The target is a BrnT family toxin from Pseudomonadota.

Target sequence: MSLTRASEIDLRTAYVLVDDRQDYGEPRWRAYGMLDGRLHMLAFTVRDGVIRAISLRRANVKEVRRYG

Starting nanobody, numbered sequentially along the chain: DVQLQESGGGLVQAGGSLRLSCAASGSLYSFPVVGWWRQAPGKEREFVARIVAGTVVILADSVKGRFTISIDSAENTLALQMNRLKPEDTAVYYCFAQDEPPYWGQGTQVTVSS

This is the structural model for those sequences.
């Protein structure tokens, strides 16, 4: 999934969680939002007050059920 | 359980200002998102402002330049400073803190007369 579309995730309404799947050495978050009619997950961090996208993928079945 | 309580609503003339506050029983910095939504009569609840990851401020286009959102760490309150108010800003304003599940306040009425 191309990160160039990360800005299309609407952070005004996205459901956001702490990303604690690993110790990344820095805080990370997951945002769930719609892209092209499908729920997607954007992993991001914040540096100097700016959101930095890490990865973007379609949400899996469990994530759609929980956050969709 | 986190409890959220809004205050500061009221009646104000167009062009005026109000400051809303949301007191929280737990640390506001522990939530990935804290913010404000509003609901006008006969309309769906709409996004106003949020702070993401404790630092990133996002405002709805309709309130940019007029509203400011901040956290008062000493008081553990989420504030919404509303300037140059318009009748269109009339709504019940809800504080929220996003967790699983999200926490919502009970709402505070803001009425802007023309």
């Amino acid at each position: 999934m191309s990160l160039t579309r990360a800005s299309e995730i609407d952070l005004r309404t996205a459901y956001v969680l702490v990303d604690d799947r690993q110790d990344y050495g820095e805080p990370r978050w997951r945002a769930y939002g719609m892209l092209d009619g499908r729920l997607h997950m954007l992993a991001f961090t914040v540096r100097d007050g700016v959101i930095r996208a890490i990865s973007l993928r379609r949400a899996n079945v469990k994530e759609v059920r929980r956050y969709g | 359980d986190v409890q959220l309580q809004e205050s500061g609503g009221g009646l104000v003339q167009a062009g005026g200002s109000l400051r809303l506050s949301c007191a929280a029983s737990g640390s506001l910095y522990s939530f990935p998102v804290v913010g404000w939504w509003r609901q006008a009569p006969g309309k769906e609840r709409e996004f106003v402002a949020r702070i993401v990851a404790g630092t990133v401020v996002i405002l709805a286009d309709s309130v940019k330049g007029r509203f400011t959102i901040s956290i008062d760490s000493a008081e553990n309150t989420l504030a919404l400073q509303m300037n140059r108010l318009k009748p269109e800003d009339t709504a019940v304003y809800y504080c929220f803190a996003q967790d699983e599940p999200p926490y919502w306040g009970q709402g505070t009425q803001v009425t802007v007369s023309s």

All structures and binding changes here are computed from predicted interfaces rather than measured.

The first trial, G54K in CDR2, leaves predicted affinity about the same. Neither glycine nor lysine makes a lasting contact with the target, so the added charge apparently finds no partner. The starting nanobody remains the working design.

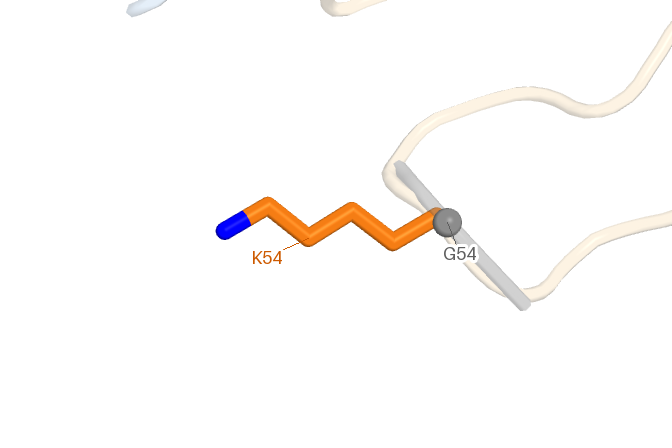
G54K, with the old residue gray and the new one orange; target residues, blue in close-ups, are too distant to be drawn here. These views use one predicted model apiece and draw its polar contacts as dashes; the text follows the consensus of the predictions, so the two can differ.

L59E/E100N is computed to be neutral and is not kept. Binder position 59 only grazes target R12 either way. In CDR3, E100 lies against target Y15, L17 and Y67, forms a salt bridge with R66 and hydrogen bonds to Y67. Asparagine just packs against and hydrogen bonds to target Y15, which suggests the salt bridge is dispensable.

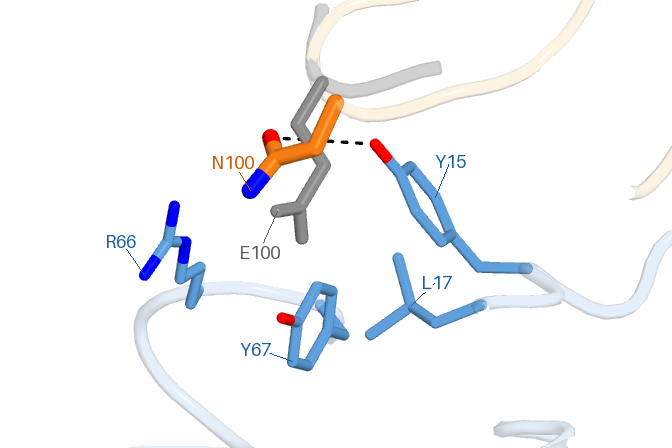
E100N with target Y15, L17, R66 and Y67.

R50Y/V52R is predicted to diminish binding and is dropped. Binder R50 hydrogen bonds to the target backbone at L11, R12 and A14, while binder V52 touches target F44. The variant cannot be placed reliably. A charge beside phenylalanine or a rigid ring against that loop could be responsible, but the effects are not separated.

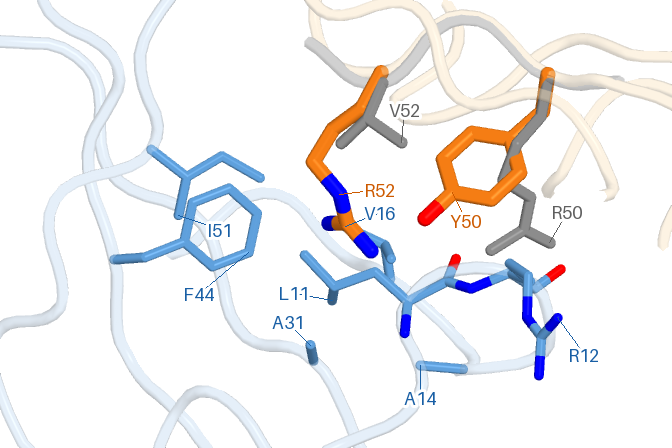
R50Y/V52R laid onto the earlier pose, with target L11, R12, A14, V16, A31, F44 and I51.

L59E alone ties with the working design by the score and is set aside. Leucine's faint contact with target R12 disappears, so it probably contributes little.

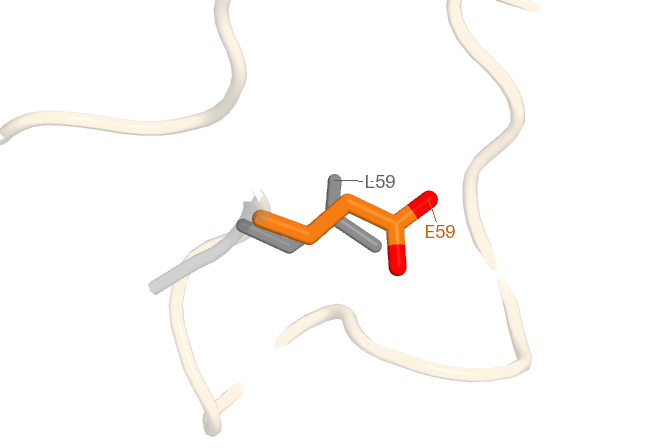
L59E, with no target residue near enough to be drawn.

With A53L/E100D, predicted affinity is lower, and neither mutation is kept. Binder A53 normally sits against target W29, and the variant has no dependable pose. Leucine may crowd the tryptophan, or the shorter aspartate may position its charge poorly near target R66 and Y67.

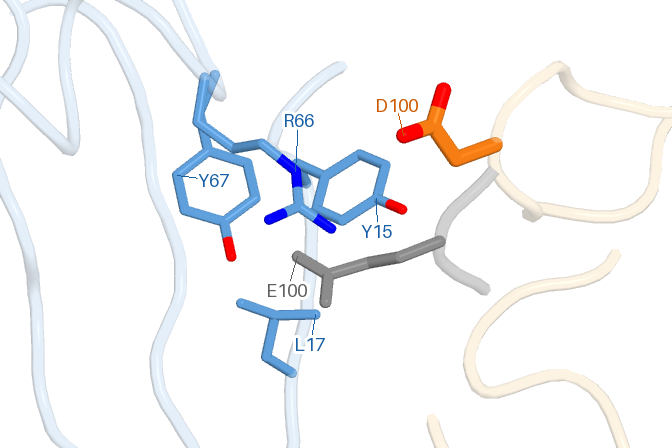
E100D with target Y15, L17, R66 and Y67.

The CDR1 pair P32I/V33F is inferior by the score and is discarded. Both original residues rest on target V16, and the proline also reaches L17. The new contacts are uncertain. Extra bulk may fit badly against this strand, though neither mutation can be singled out.

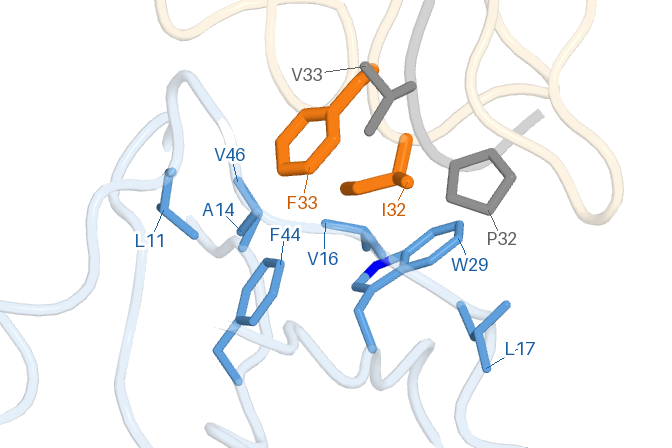
P32I/V33F with target L11, A14, V16, L17, W29, F44 and V46.

E100L makes no appreciable difference to predicted binding, so glutamate stays. Leucine still packs against target Y15 and Y67 but gives up L17, the R66 salt bridge and the Y67 hydrogen bond. Binder V52 picks up target V16. Again, the negative charge seems optional.

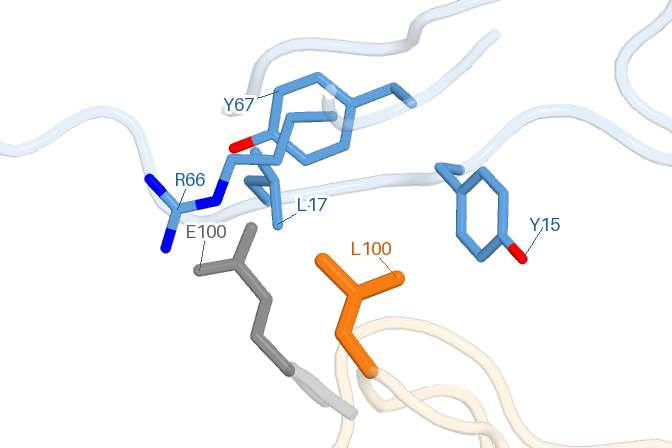
E100L with target Y15, L17, R66 and Y67.

V52L is predicted to boost binding and enters the working design. Like valine, leucine contacts target F44, and its longer reach may fill that hydrophobic space better. Binder Q98 also moves its hydrogen bond from the target's V16 backbone to Y15, so the gain need not be purely local.

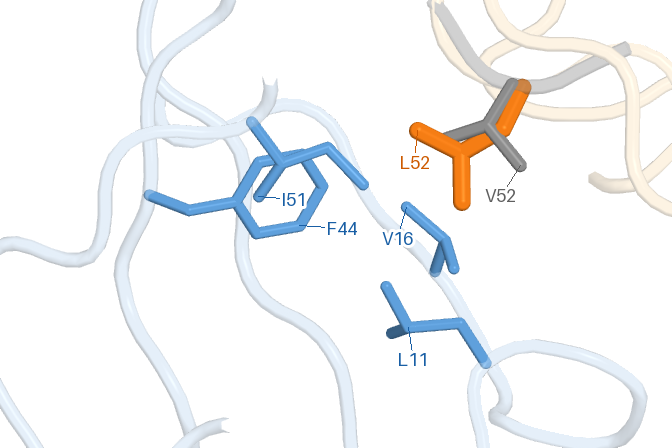
V52L with target L11, V16, F44 and I51.

V33M is computed to be strongly unfavorable and is rejected. Valine sits against target V16, whereas methionine leaves no trustworthy binding mode. Together with the earlier pair containing V33F, this suggests that there is room only for a compact side chain.

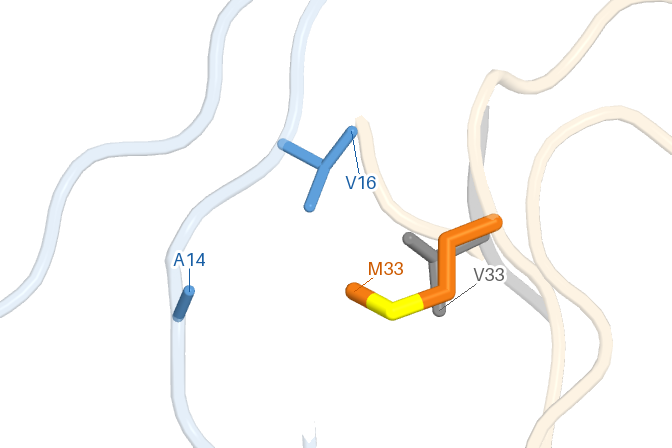
V33M with target A14 and V16.

After R50S, predicted affinity is roughly unchanged, and arginine is retained. Serine loses the hydrogen bonds to the target's L11, R12 and A14 backbone, along with packing against R12 and T13. Binder P32 also leaves target L17 and V18, and binder L52 leaves target F44, while binder Q98 regains its bond to the target V16 backbone. The contacts do not explain why so much loss costs so little.

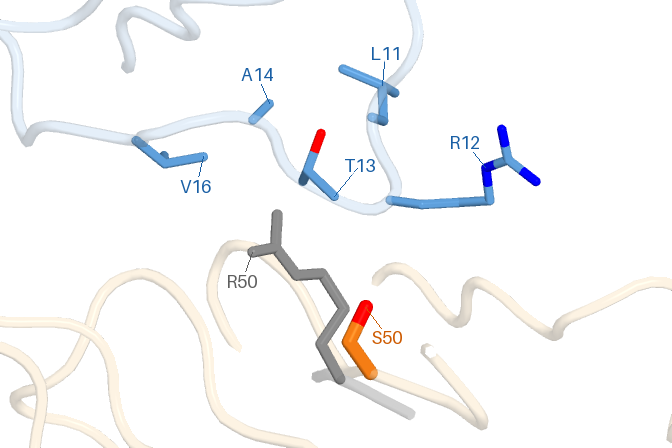
R50S with target L11, R12, T13, A14 and V16.

P102V in CDR3 is neutral by the score and is not adopted. Both side chains merely brush target Y15. Binder Q98 trades its hydrogen bond to that tyrosine for one to the target V16 backbone, while binder P32 and E100 lose packing against target V18 and Y15, respectively. These shifts may offset one another.

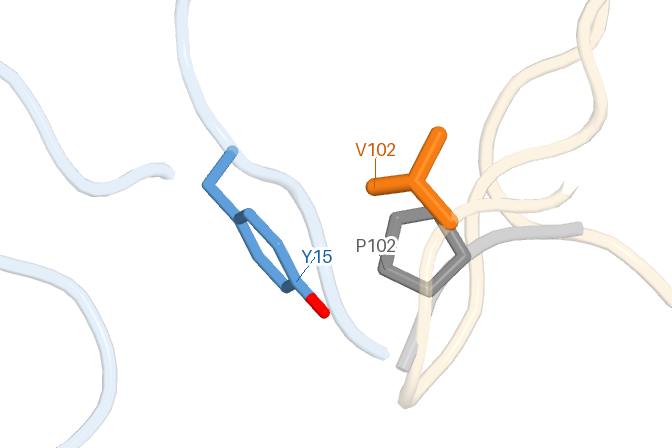
P102V with target Y15.

R50L is predicted to diminish binding sharply, so the working design stands. No convincing pose emerges. Losing arginine's hydrogen bonds cannot be the whole reason, since serine loses them too. More plausibly, a branched hydrophobic group suits the target loop's polar backbone poorly, while a small polar one leaves room for water. That would also fit the pair containing R50Y.

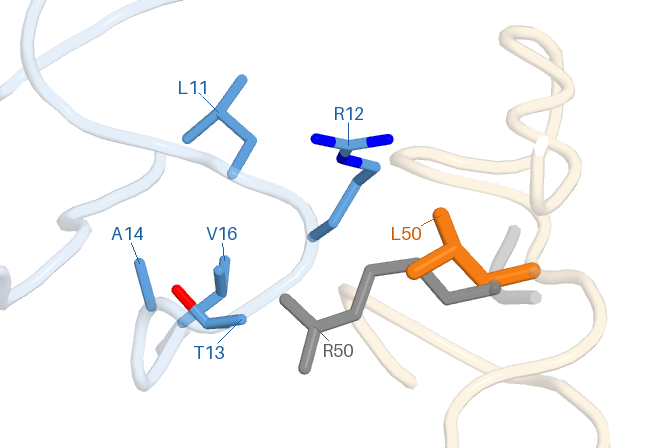
R50L with target L11, R12, T13, A14 and V16.

P32N is superior by the score and is carried forward. Proline touches target V16, L17, V18 and W29. Asparagine keeps only V16 but hydrogen bonds to its backbone, which proline's side chain cannot do. Binder Q98 returns to that backbone too, although it and binder D99 lose hydrogen bonds to target Y15, and binder E100 leaves target L17. Satisfying the strand's backbone polar groups may be worth more than broad packing.

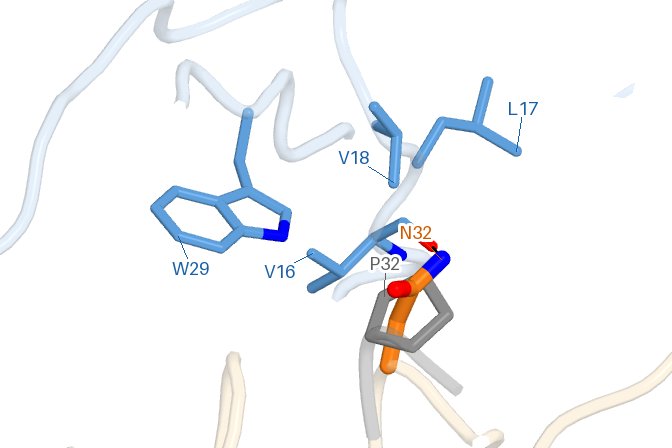
P32N with target V16, L17, V18 and W29.

Predicted affinity is higher with T55S, which joins the working design. Serine keeps the hydroxyl and sheds a methyl group, and both residues only skim target V46 and G49. Binder A53 gains contact with target F44, perhaps because CDR2 settles differently, but the contacts at position 55 itself offer no explanation.

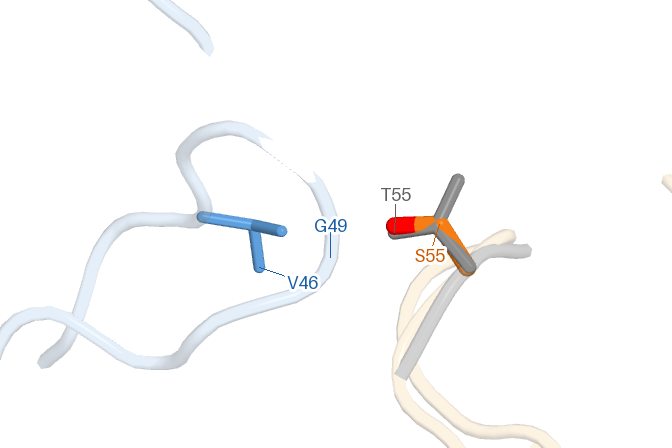
T55S with target V46 and G49.

L52I/I58V is computed to be favorable, and both mutations are kept. At binder position 52, leucine now touches target V16 and F44, whereas isoleucine retains only V16. At position 58, a marginal contact with target R12 becomes packing against L11 and R12. Binder N32 gains target L17, and binder A53 loses target F44. The smaller valine may let CDR2 sit closer to the target loop, but the credit belongs to the pair.

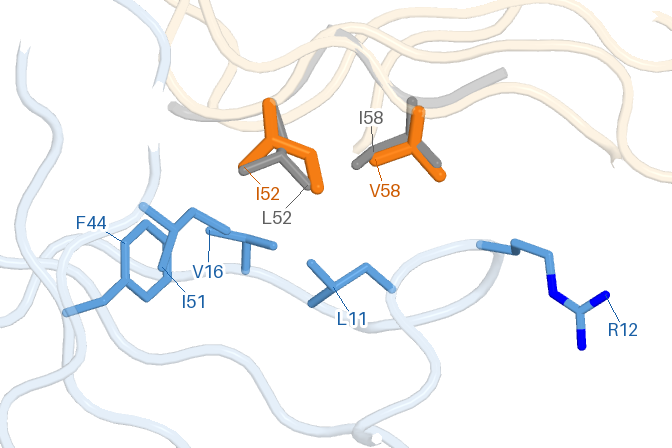
L52I/I58V with target L11, R12, V16, F44 and I51.

A53K/Q98I gives far lower predicted affinity and is dropped. The complex cannot be modelled with confidence. Binder Q98 packs against target Y15 and V16 and hydrogen bonds to the V16 backbone, a bond that isoleucine's side chain cannot make. Lysine meanwhile brings bulk and charge to where alanine meets target W29. Either mutation, or both, could be at fault.

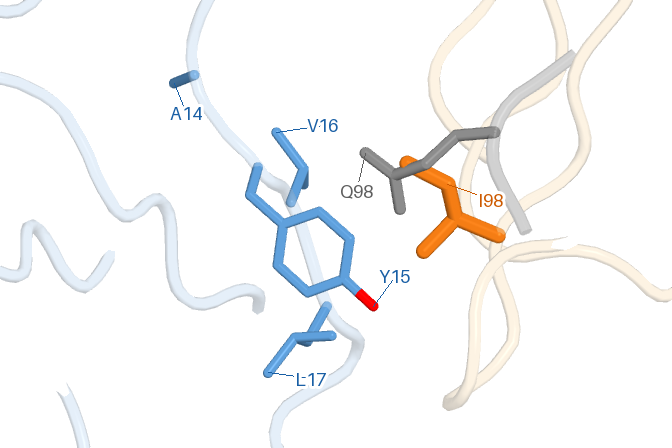
Q98I with target A14, Y15, V16 and L17.

The best design overall is P32N/V52I/T55S/I58V, which is far superior to the starting nanobody by the score and has a confidently predicted interface.

Its sequence: DVQLQESGGGLVQAGGSLRLSCAASGSLYSFNVVGWWRQAPGKEREFVARIIAGSVVVLADSVKGRFTISIDSAENTLALQMNRLKPEDTAVYYCFAQDEPPYWGQGTQVTVSS

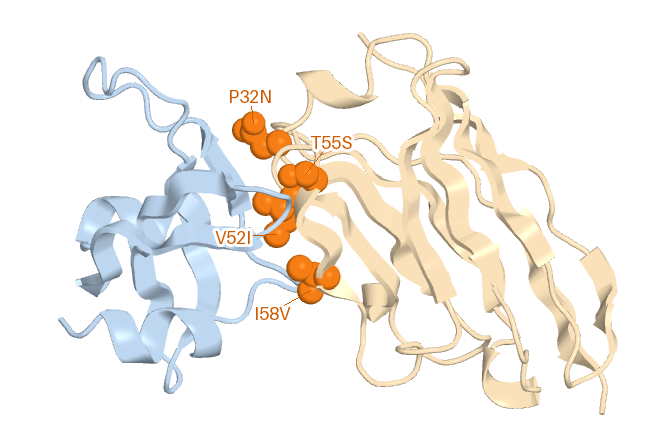
The final complex, with the target pale blue, the binder pale orange and side chains that differ from the start as orange spheres.

The predictions favor a binder that combines backbone hydrogen bonds with compact packing around target V16. That means amide side chains at binder positions 32 and 98, valine at 33, and leucine or isoleucine at 52. The target loop from L11 to A14 is met by binder R50 and V58, supported by the framework aromatics W37 and F47. Small CDR2 residues complete the surface: A53 against target W29, V56 against target V46, G49 and I51, and serine at the peripheral position 55.

The mutations tried at binder positions 54, 59 and 102 matter little, and position 100 does not appear to need its salt bridge. The predictions argue most clearly against methionine at 33 and leucine at 50. More tentatively, because these come only in pairs, they disfavor aromatics at 33 or 50, arginine at 52, larger residues at 53 and a hydrophobic replacement for Q98.